# Reshaping a minibinder against a Halobaculum DsrE/DsrF-like protein

We start with a 69-residue minibinder that rests two helices against its target, a DsrE/DsrF-like family protein from Halobaculum. The structures and binding effects here are all computed, and experiments would be needed to confirm them.

The target sequence: MRTVFHVSTVDQLSYVDAKVTNLLADDAVDVRAVVVVVDSPAVVDAAAEGDGRERVEAILAAGDGETAGDSGAETAFRVCSNALRGATATLTDLPARVEAASSGVGELTRLQGGGWAYIRP

The starting binder: GRLIIDVKKMSNSEIQRALKKFVKGNDKAWDALLPLQQYMKDNPDLSAEEKRKLVEKFAKDNGLDIEVQ

Co-folded model of the target and the binder:
């Protein structure tokens, strides 16, 4: 199974890493890929430094997994172009594995059309 | 206004923040800047000469008044 988390507020960023960890640890579901999609400039700025940056790095590392057996789960963190435009931070200020998406709604539509479960935390 | 970029003294982050601020309100230039941000993110060890060429090309292609030092 594959899951996308839709993060629009700094408050959501403050706990979404725990939700990713809980999902990947839940033996009742076989989740092999997790993507976080961000559509807010405030969240982009929070992700660039401090506690927010550490949470993004934790999400990206959550699938890196000797503990998850064969290959673990794939993780990604994506920020939409409009959120980047509105933020103070640039893509170069964000953790190395953070990716840009053309739009938040476009990215969510593509993923859900591909069978991804949607969670707004 | 005119933007001055010093590729010898500025980090990739400093260069990109300056470019982003300079193109604020210019949708076409912003669309062109995002691939440059991605390229510099993917290549953190670019030489000063490589940075100069990238910024000068971006400025020329978008008609922007940017001087690279």
């Amino acid at each position: 199974m594959r899951t996308v988390f839709h993060v629009s507020t700094v408050d959501q960023l403050s706990y979404v890493d725990a939700k990713v960890t809980n999902l990947l640890a839940d033996d009742a579901v076989d989740v092999r890929a997790v993507v976080v999609v961000v559509d807010s400039p405030a969240v982009v700025d929070a992700a660039a430094e401090g506690d927010g940056r550490e949470r993004v790095e934790a999400i990206l590392a959550a699938g890196d997994g000797e503990t998850a057996g064969d290959s673990g789960a794939e993780t990604a963190f994506r920020v939409c172009s409009n959120a980047l435009r509105g933020a103070t931070a640039t893509l170069t200020d964000l953790p190395a594995r953070v990716e840009a998406a053309s739009s938040g709604v476009g990215e969510l539509t593509r993923l859900q059309g591909g069978g991804w479960a949607y969670i707004r935390p | 206004g005119r933007l001055i970029i010093d590729v010898k003294k500025m980090s990739n982050s400093e260069i990109q923040r300056a470019l982003k601020k300079f193109v604020k309100g210019n949708d076409k230039a912003w669309d062109a800047l995002l691939p440059l941000q991605q390229y510099m993110k993917d290549n953190p060890d670019l030489s000063a000469e490589e940075k100069r060429k990238l910024v000068e090309k971006f400025a020329k292609d978008n008609g922007l008044d940017i001087e690279v030092q």

On the binder's first helix, Ser13 forms a hydrogen bond and Arg17 a salt bridge with target Asp93, while Gln16 lies against target Thr90 and Thr92. Binder Lys20 hydrogen bonds to the target backbone at Leu84, Ala87 and Ala89, where a helix gives way to a loop.

On the second helix, Asp27 pairs with target Arg85. Binder Trp30 covers target Leu84 and Arg85 and hydrogen bonds to Ser81, with binder Leu34 alongside. Farther on, binder Gln37, Gln38 and Lys41 gather around target Leu91.

Each variant is made from, and compared with, the best design so far, which we call the working design.

## Arg17 to Lys

Replacing Arg17 with Lys on the first helix is predicted to boost binding. The arginine forms a salt bridge with target Asp93, whereas the lysine only grazes Thr88, Thr90 and Asp93. Binder Gln16 also loses its contact with target Thr92, and binder Lys20 its contact with Thr90. These losses do not explain the gain, though they suggest the salt bridge is dispensable. Lys17 enters the working design.

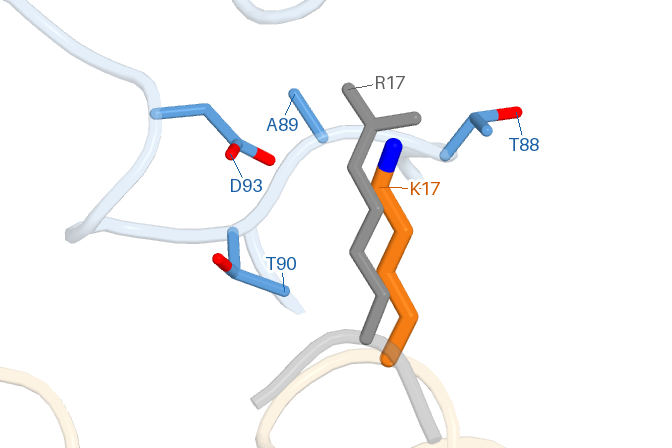
Arg17 to Lys near target Thr88, Ala89, Thr90 and Asp93, with the old side chain in gray, the new one in orange and target residues in blue. Dashes in these pictures mark polar contacts in a single prediction; only those that persist from model to model count as bonds in the text.

## Lys41 to Met

With Met in place of Lys41 on the second helix, predicted affinity decreases sharply. The lysine lies along target Leu91, Thr92 and Ala96 and hydrogen bonds to the backbone of Leu91, Leu94 and Pro95. Methionine has no amino group to make those bonds, and instead rests against Leu91, Leu94 and Val98. Binder Gln16 regains target Thr92, but the new packing apparently fails to make up for what is lost. We keep Lys41.

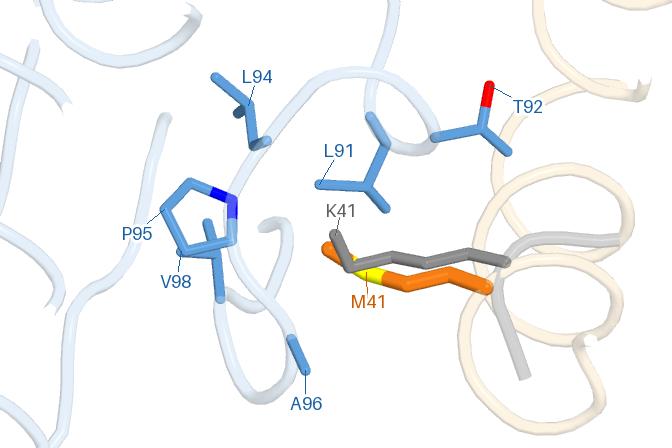
Lys41 to Met among target Leu91, Thr92, Leu94, Pro95, Ala96 and Val98.

## Gln37 to Ile

The variant carrying Ile for Gln37 ranks far lower. From the second helix, glutamine leans on target Thr90 and Leu91 and hydrogen bonds to the Leu91 backbone. Isoleucine is shorter, branched and nonpolar, so it cannot supply that bond, which may be part of the problem. The variant has no reliable placement on the target, and Gln37 stays.

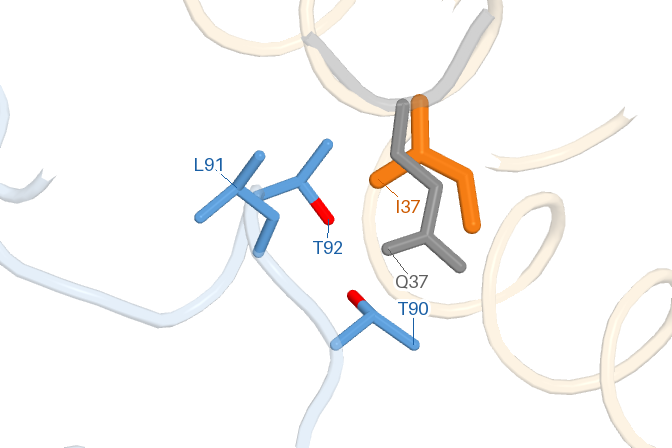
Gln37 to Ile, overlaid on the earlier design's pose, beside target Thr90, Leu91 and Thr92.

## Lys17 to Ala

Changing Lys17 to Ala is strongly disfavored by the calculation. Lysine makes only glancing contact with target Thr88, Thr90 and Asp93, and alanine just brushes Thr90. So small a change in contacts hardly accounts for the drop. Arg and Lys both put a positive charge near Asp93, so perhaps that charge helps even without a close pairing. Lys17 remains.

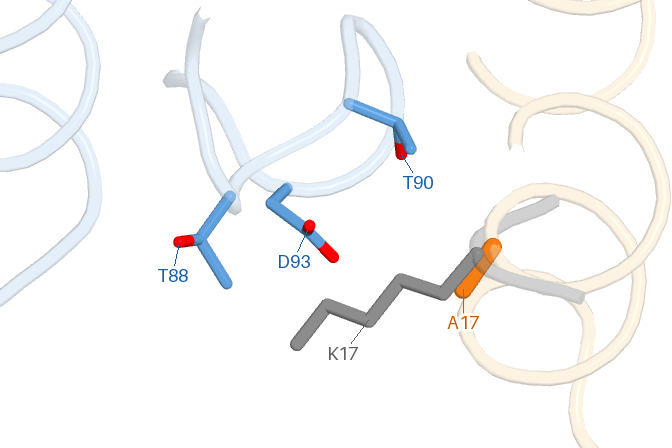
Lys17 to Ala near target Thr88, Thr90 and Asp93.

## Gln16 to Asn and Lys41 to Leu

Gln16 becomes Asn and Lys41 becomes Leu, and together they are predicted to boost binding greatly. The shorter amide at 16 stays against target Thr90 and adds a hydrogen bond to Thr92. Leu41 gives up the lysine's backbone bonds and nestles against target Leu91, Thr92 and Val98, a largely nonpolar surface suited to its side chain.

The neighbors adjust too. Binder Gln38 gains hydrogen bonds to the backbone of target Val98 and Ala100, and binder Lys17 settles against Thr90, while binder Lys20 loses its bond to the Ala89 backbone.

We cannot credit either replacement alone. But the lysine's bonds, whose loss accompanied the drop with Met41, are evidently not essential in this combination. Both replacements carry forward.

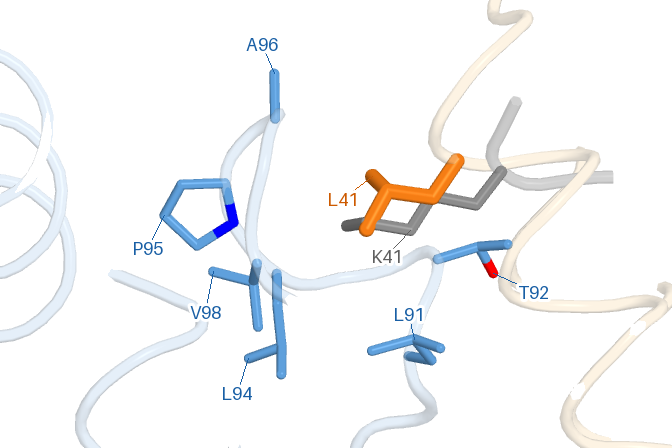
Lys41 to Leu among target Leu91, Thr92, Leu94, Pro95, Ala96 and Val98.

## Leu34 to Thr

Predicted affinity decreases steeply when Leu34 becomes Thr. The leucine sits on the second helix, a turn from Trp30, and presses against target Ser81. Threonine is smaller and more polar and may leave that space underfilled, although the variant's position is too uncertain to tell. We retain Leu34.

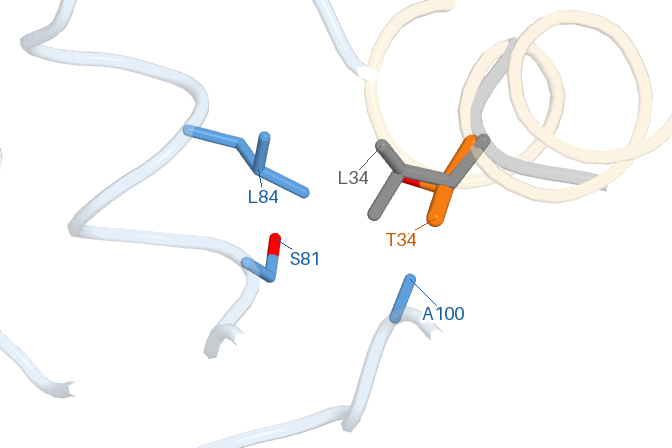
Leu34 to Thr, superimposed on the earlier design's pose, near target Ser81, Leu84 and Ala100.

## Lys20 to Tyr and Asn26 to Lys

Pairing Lys20 to Tyr with Asn26 to Lys gives a variant that ranks much lower. In the working design, Lys20 lies against target Arg85 and hydrogen bonds to the backbone of Leu84, Arg85 and Ala87. Carbonyl oxygens exposed at the end of a helix are natural partners for lysine's positive tip, which tyrosine lacks.

Asn26, in the binder's loop, only skims target Arg85, and a lysine there would bring like charges together. Either change could be responsible, and no dependable pose emerges. Neither is kept.

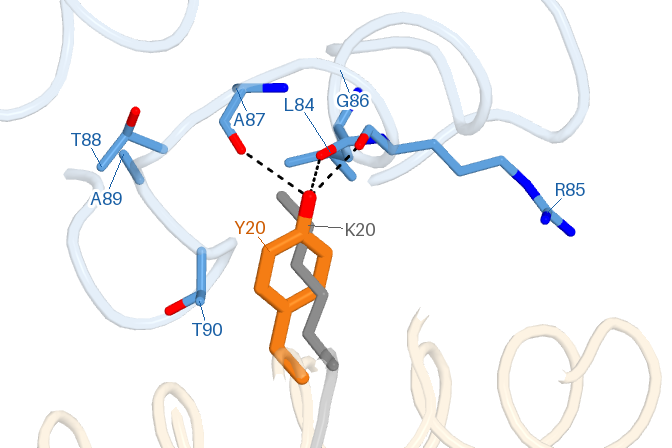
Lys20 to Tyr beside target Leu84, Arg85, Gly86, Ala87, Thr88, Ala89 and Thr90.

## Ser13 to Arg and Lys20 to Gly

Replacing Ser13 with Arg and Lys20 with Gly is predicted to diminish binding severely. Serine hydrogen bonds to target Asp93. Arginine could in principle pair with that acid, but it needs far more room. Glycine removes the side chain that reaches the target's helix end and may also loosen the binder's first helix. The variant cannot be placed with confidence, nor the effects separated, and both original residues stay.

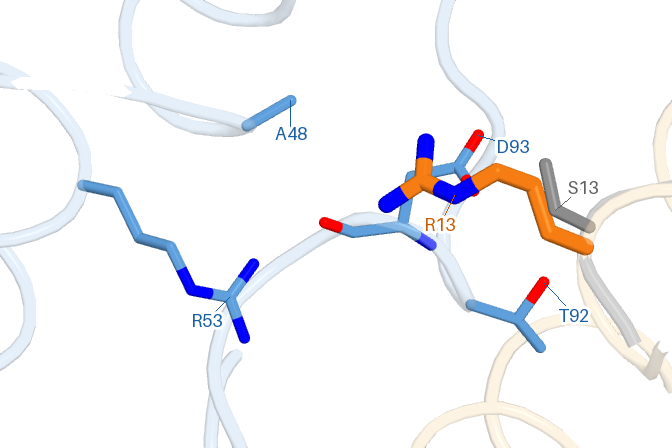
Ser13 to Arg, laid onto the earlier design's pose, with target Ala48, Arg53, Thr92 and Asp93.

## Leu34 to Tyr

The calculation strongly disfavors Tyr in place of Leu34. Where leucine meets target Ser81, tyrosine would bring a broad, rigid ring and a hydroxyl group. No trustworthy arrangement results. Taken with threonine, this suggests a space sensitive to size and shape, or one that dislikes polar groups. Leu34 stays.

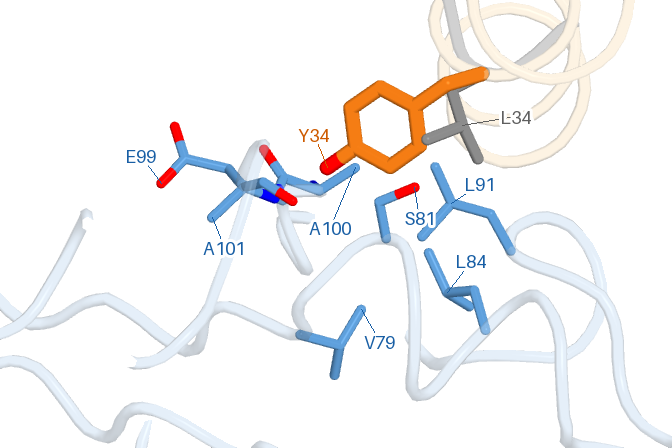
Leu34 to Tyr, overlaid on the earlier design's pose, among target Val79, Ser81, Leu84, Leu91, Glu99, Ala100 and Ala101.

## Leu41 to Phe

Putting Phe at 41 in place of Leu makes the design rank far lower. Leucine fits against target Leu91, Thr92 and Val98, while the binding mode with phenylalanine is unresolved. The ring may be too bulky here. Methionine also fared poorly, in an earlier background, so being hydrophobic seems insufficient. We keep Leu41.

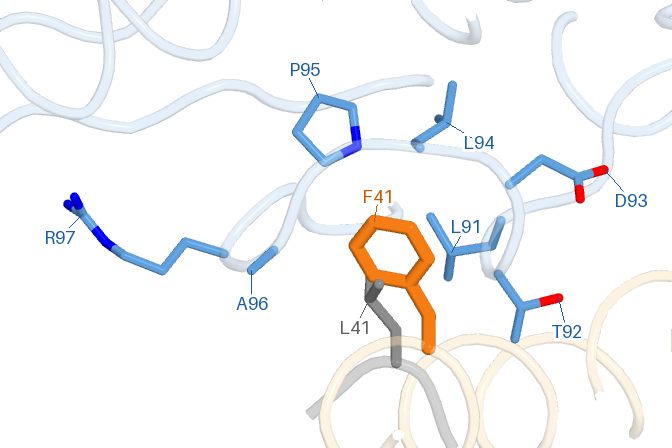
Leu41 to Phe, superimposed on the earlier design's pose, beside target Leu91, Thr92, Asp93, Leu94, Pro95, Ala96 and Arg97.

## Asn16 to His

When Asn16 becomes His, predicted affinity decreases markedly. Histidine still rests against target Thr90, but the hydrogen bond to Thr92 disappears. Its ring can form hydrogen bonds, so the likely difficulty is geometry: the compact amide presents its polar atoms where the threonine can use them. Asn16 remains.

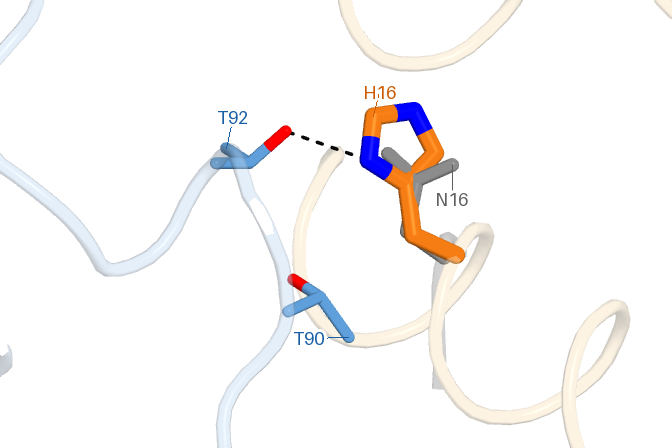
Asn16 to His next to target Thr90 and Thr92.

## Asn16 to Val

Val in place of Asn16 is predicted to diminish binding substantially. Valine is close to asparagine in size and might cover target Thr90, but its side chain cannot hydrogen bond to Thr92. The model offers no firm pose, so the missing bond is only a plausible cause, one that histidine also points to. The working design is unchanged.

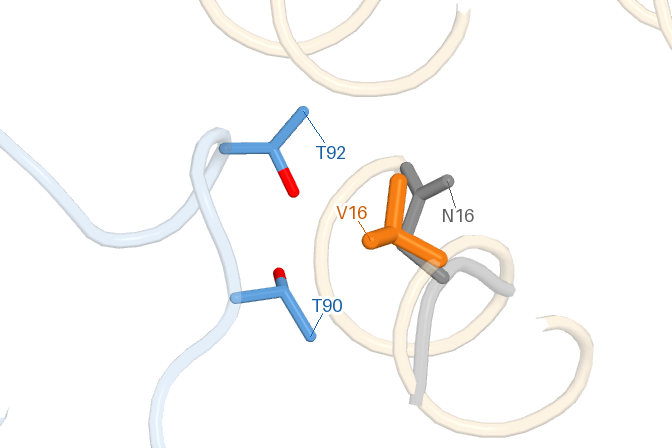
Asn16 to Val, laid onto the earlier design's pose, next to target Thr90 and Thr92.

## Lys20 to Thr and Gln37 to Arg

The combination of Lys20 to Thr and Gln37 to Arg is heavily disfavored by the calculation. Threonine is probably too short to reach the target backbone at Leu84, Arg85 and Ala87. Arginine can donate hydrogen bonds, but it is longer than glutamine and may not fit against target Leu91 and its backbone. With the pose uncertain and both helices altered, we cannot apportion the loss. Both replacements are dropped.

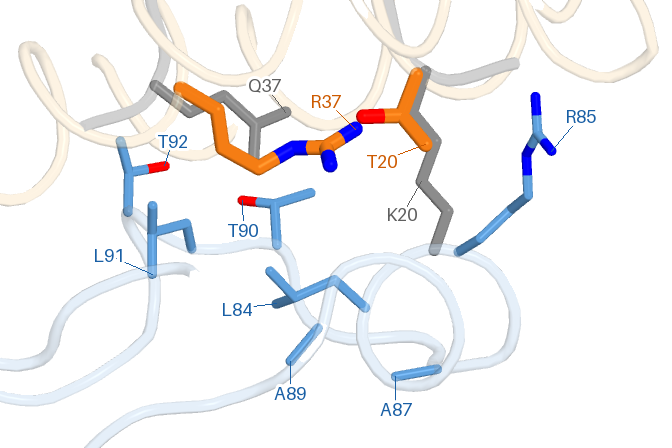
Lys20 to Thr and Gln37 to Arg, overlaid on the earlier design's pose, with target Leu84, Arg85, Ala87, Ala89, Thr90, Leu91 and Thr92.

## Leu34 to Phe

A variant with Phe for Leu34 ranks much lower. Leucine's contact with target Ser81 gives way to an ill-defined placement. Phenylalanine lacks the hydroxyl of threonine and tyrosine, so polarity alone cannot explain all three results. The simplest inference is that leucine has the size and shape this spot needs, and it stays.

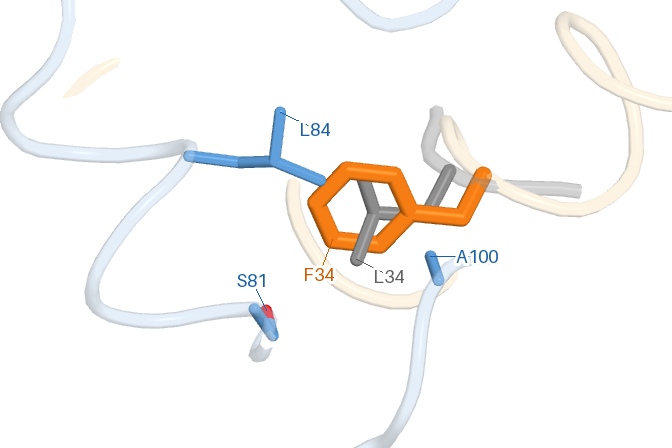
Leu34 to Phe near target Ser81, Leu84 and Ala100.

## Gln38 to Trp

Exchanging Gln38 for Trp brings a large decrease in predicted affinity. This second-helix glutamine touches target Leu91 and hydrogen bonds to the backbone of Val98 and Ala100, where a loop runs into a strand. An amide can both donate and accept hydrogen bonds, a dual role that tryptophan's bulky ring is unlikely to reproduce. The variant finds no convincing position, and we keep Gln38.

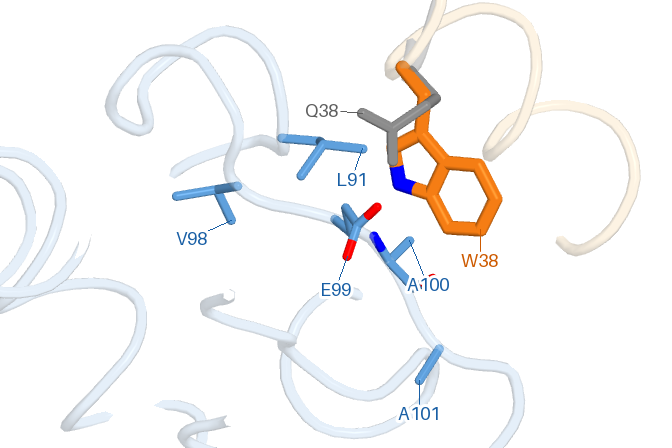
Gln38 to Trp, superimposed on the earlier design's pose, beside target Leu91, Val98, Glu99, Ala100 and Ala101.

## Asn12 to Leu

Replacing Asn12 with Leu is favored by the calculation. Near the start of the first helix, asparagine scarcely reaches target Thr92, whereas leucine sits against it. Binder Asn16 and Gln37 also gain packing against Thr92 as binder Leu41 loses it, and binder Lys20 recovers its contact with target Thr90. Threonine has a methyl group as well as a hydroxyl, so leucine plausibly adds nonpolar cover while Asn16 keeps its hydrogen bond. Leu12 joins the working design.

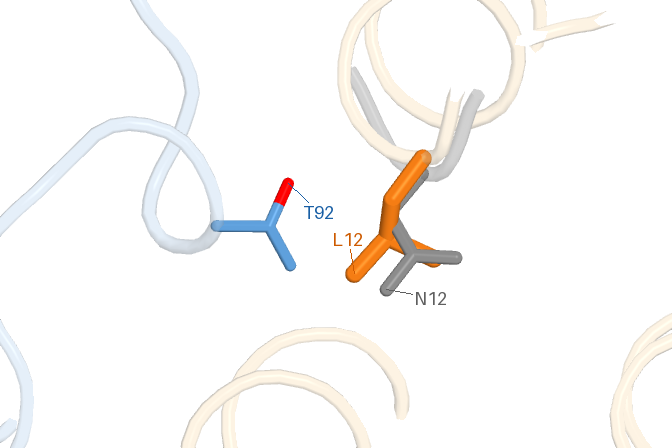
Asn12 to Leu beside target Thr92.

## The resulting design

The best design overall carries Asn12 to Leu, Gln16 to Asn, Arg17 to Lys and Lys41 to Leu. It ranks far higher than the start, and its interface is predicted with confidence.

Its sequence: GRLIIDVKKMSLSEINKALKKFVKGNDKAWDALLPLQQYMLDNPDLSAEEKRKLVEKFAKDNGLDIEVQ

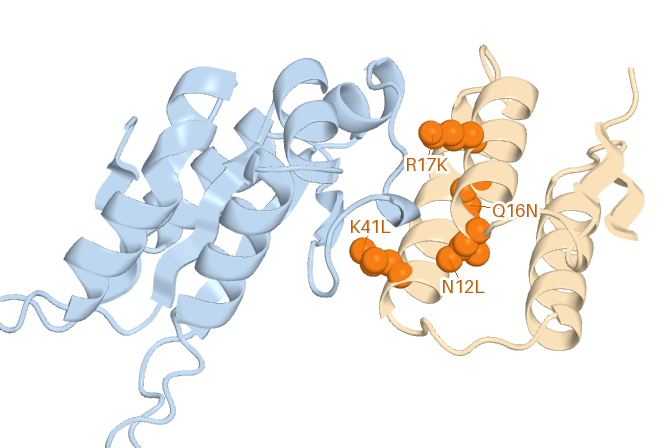
The final complex, with the target in pale blue, the binder in pale orange and side chains that differ from the start as orange spheres.

## What this target wants

The predictions favor a binder that combines snug packing with hydrogen bonds to the target's exposed backbone. On the first helix, they favor nonpolar Leu12 and the short amide of Asn16 around target Thr92, with Lys17 near target Asp93. Lys20 offers a long, positive side chain to the backbone of target Leu84, Arg85 and Ala87, and Ser13 bonds to Asp93, though neither was replaced alone.

On the second helix, they favor glutamines at 37 and 38 for the backbone of target Leu91, Val98 and Ala100. Leucine is preferred at 34, against target Ser81, and, in company with Asn16, at 41, against target Leu91 and Val98. Binder Asp27 and Trp30 hold the region around target Arg85 in both the starting and final models, but were never varied.

The calculations argue against aromatic rings at 34, 38 and 41, threonine at 34, methionine at 41 and alanine at 17. They also discourage giving up the hydrogen-bonding amides at 16, 37 and 38. Added nonpolar surface is favored at the lightly engaged position 12, where it displaces no hydrogen bond to the target.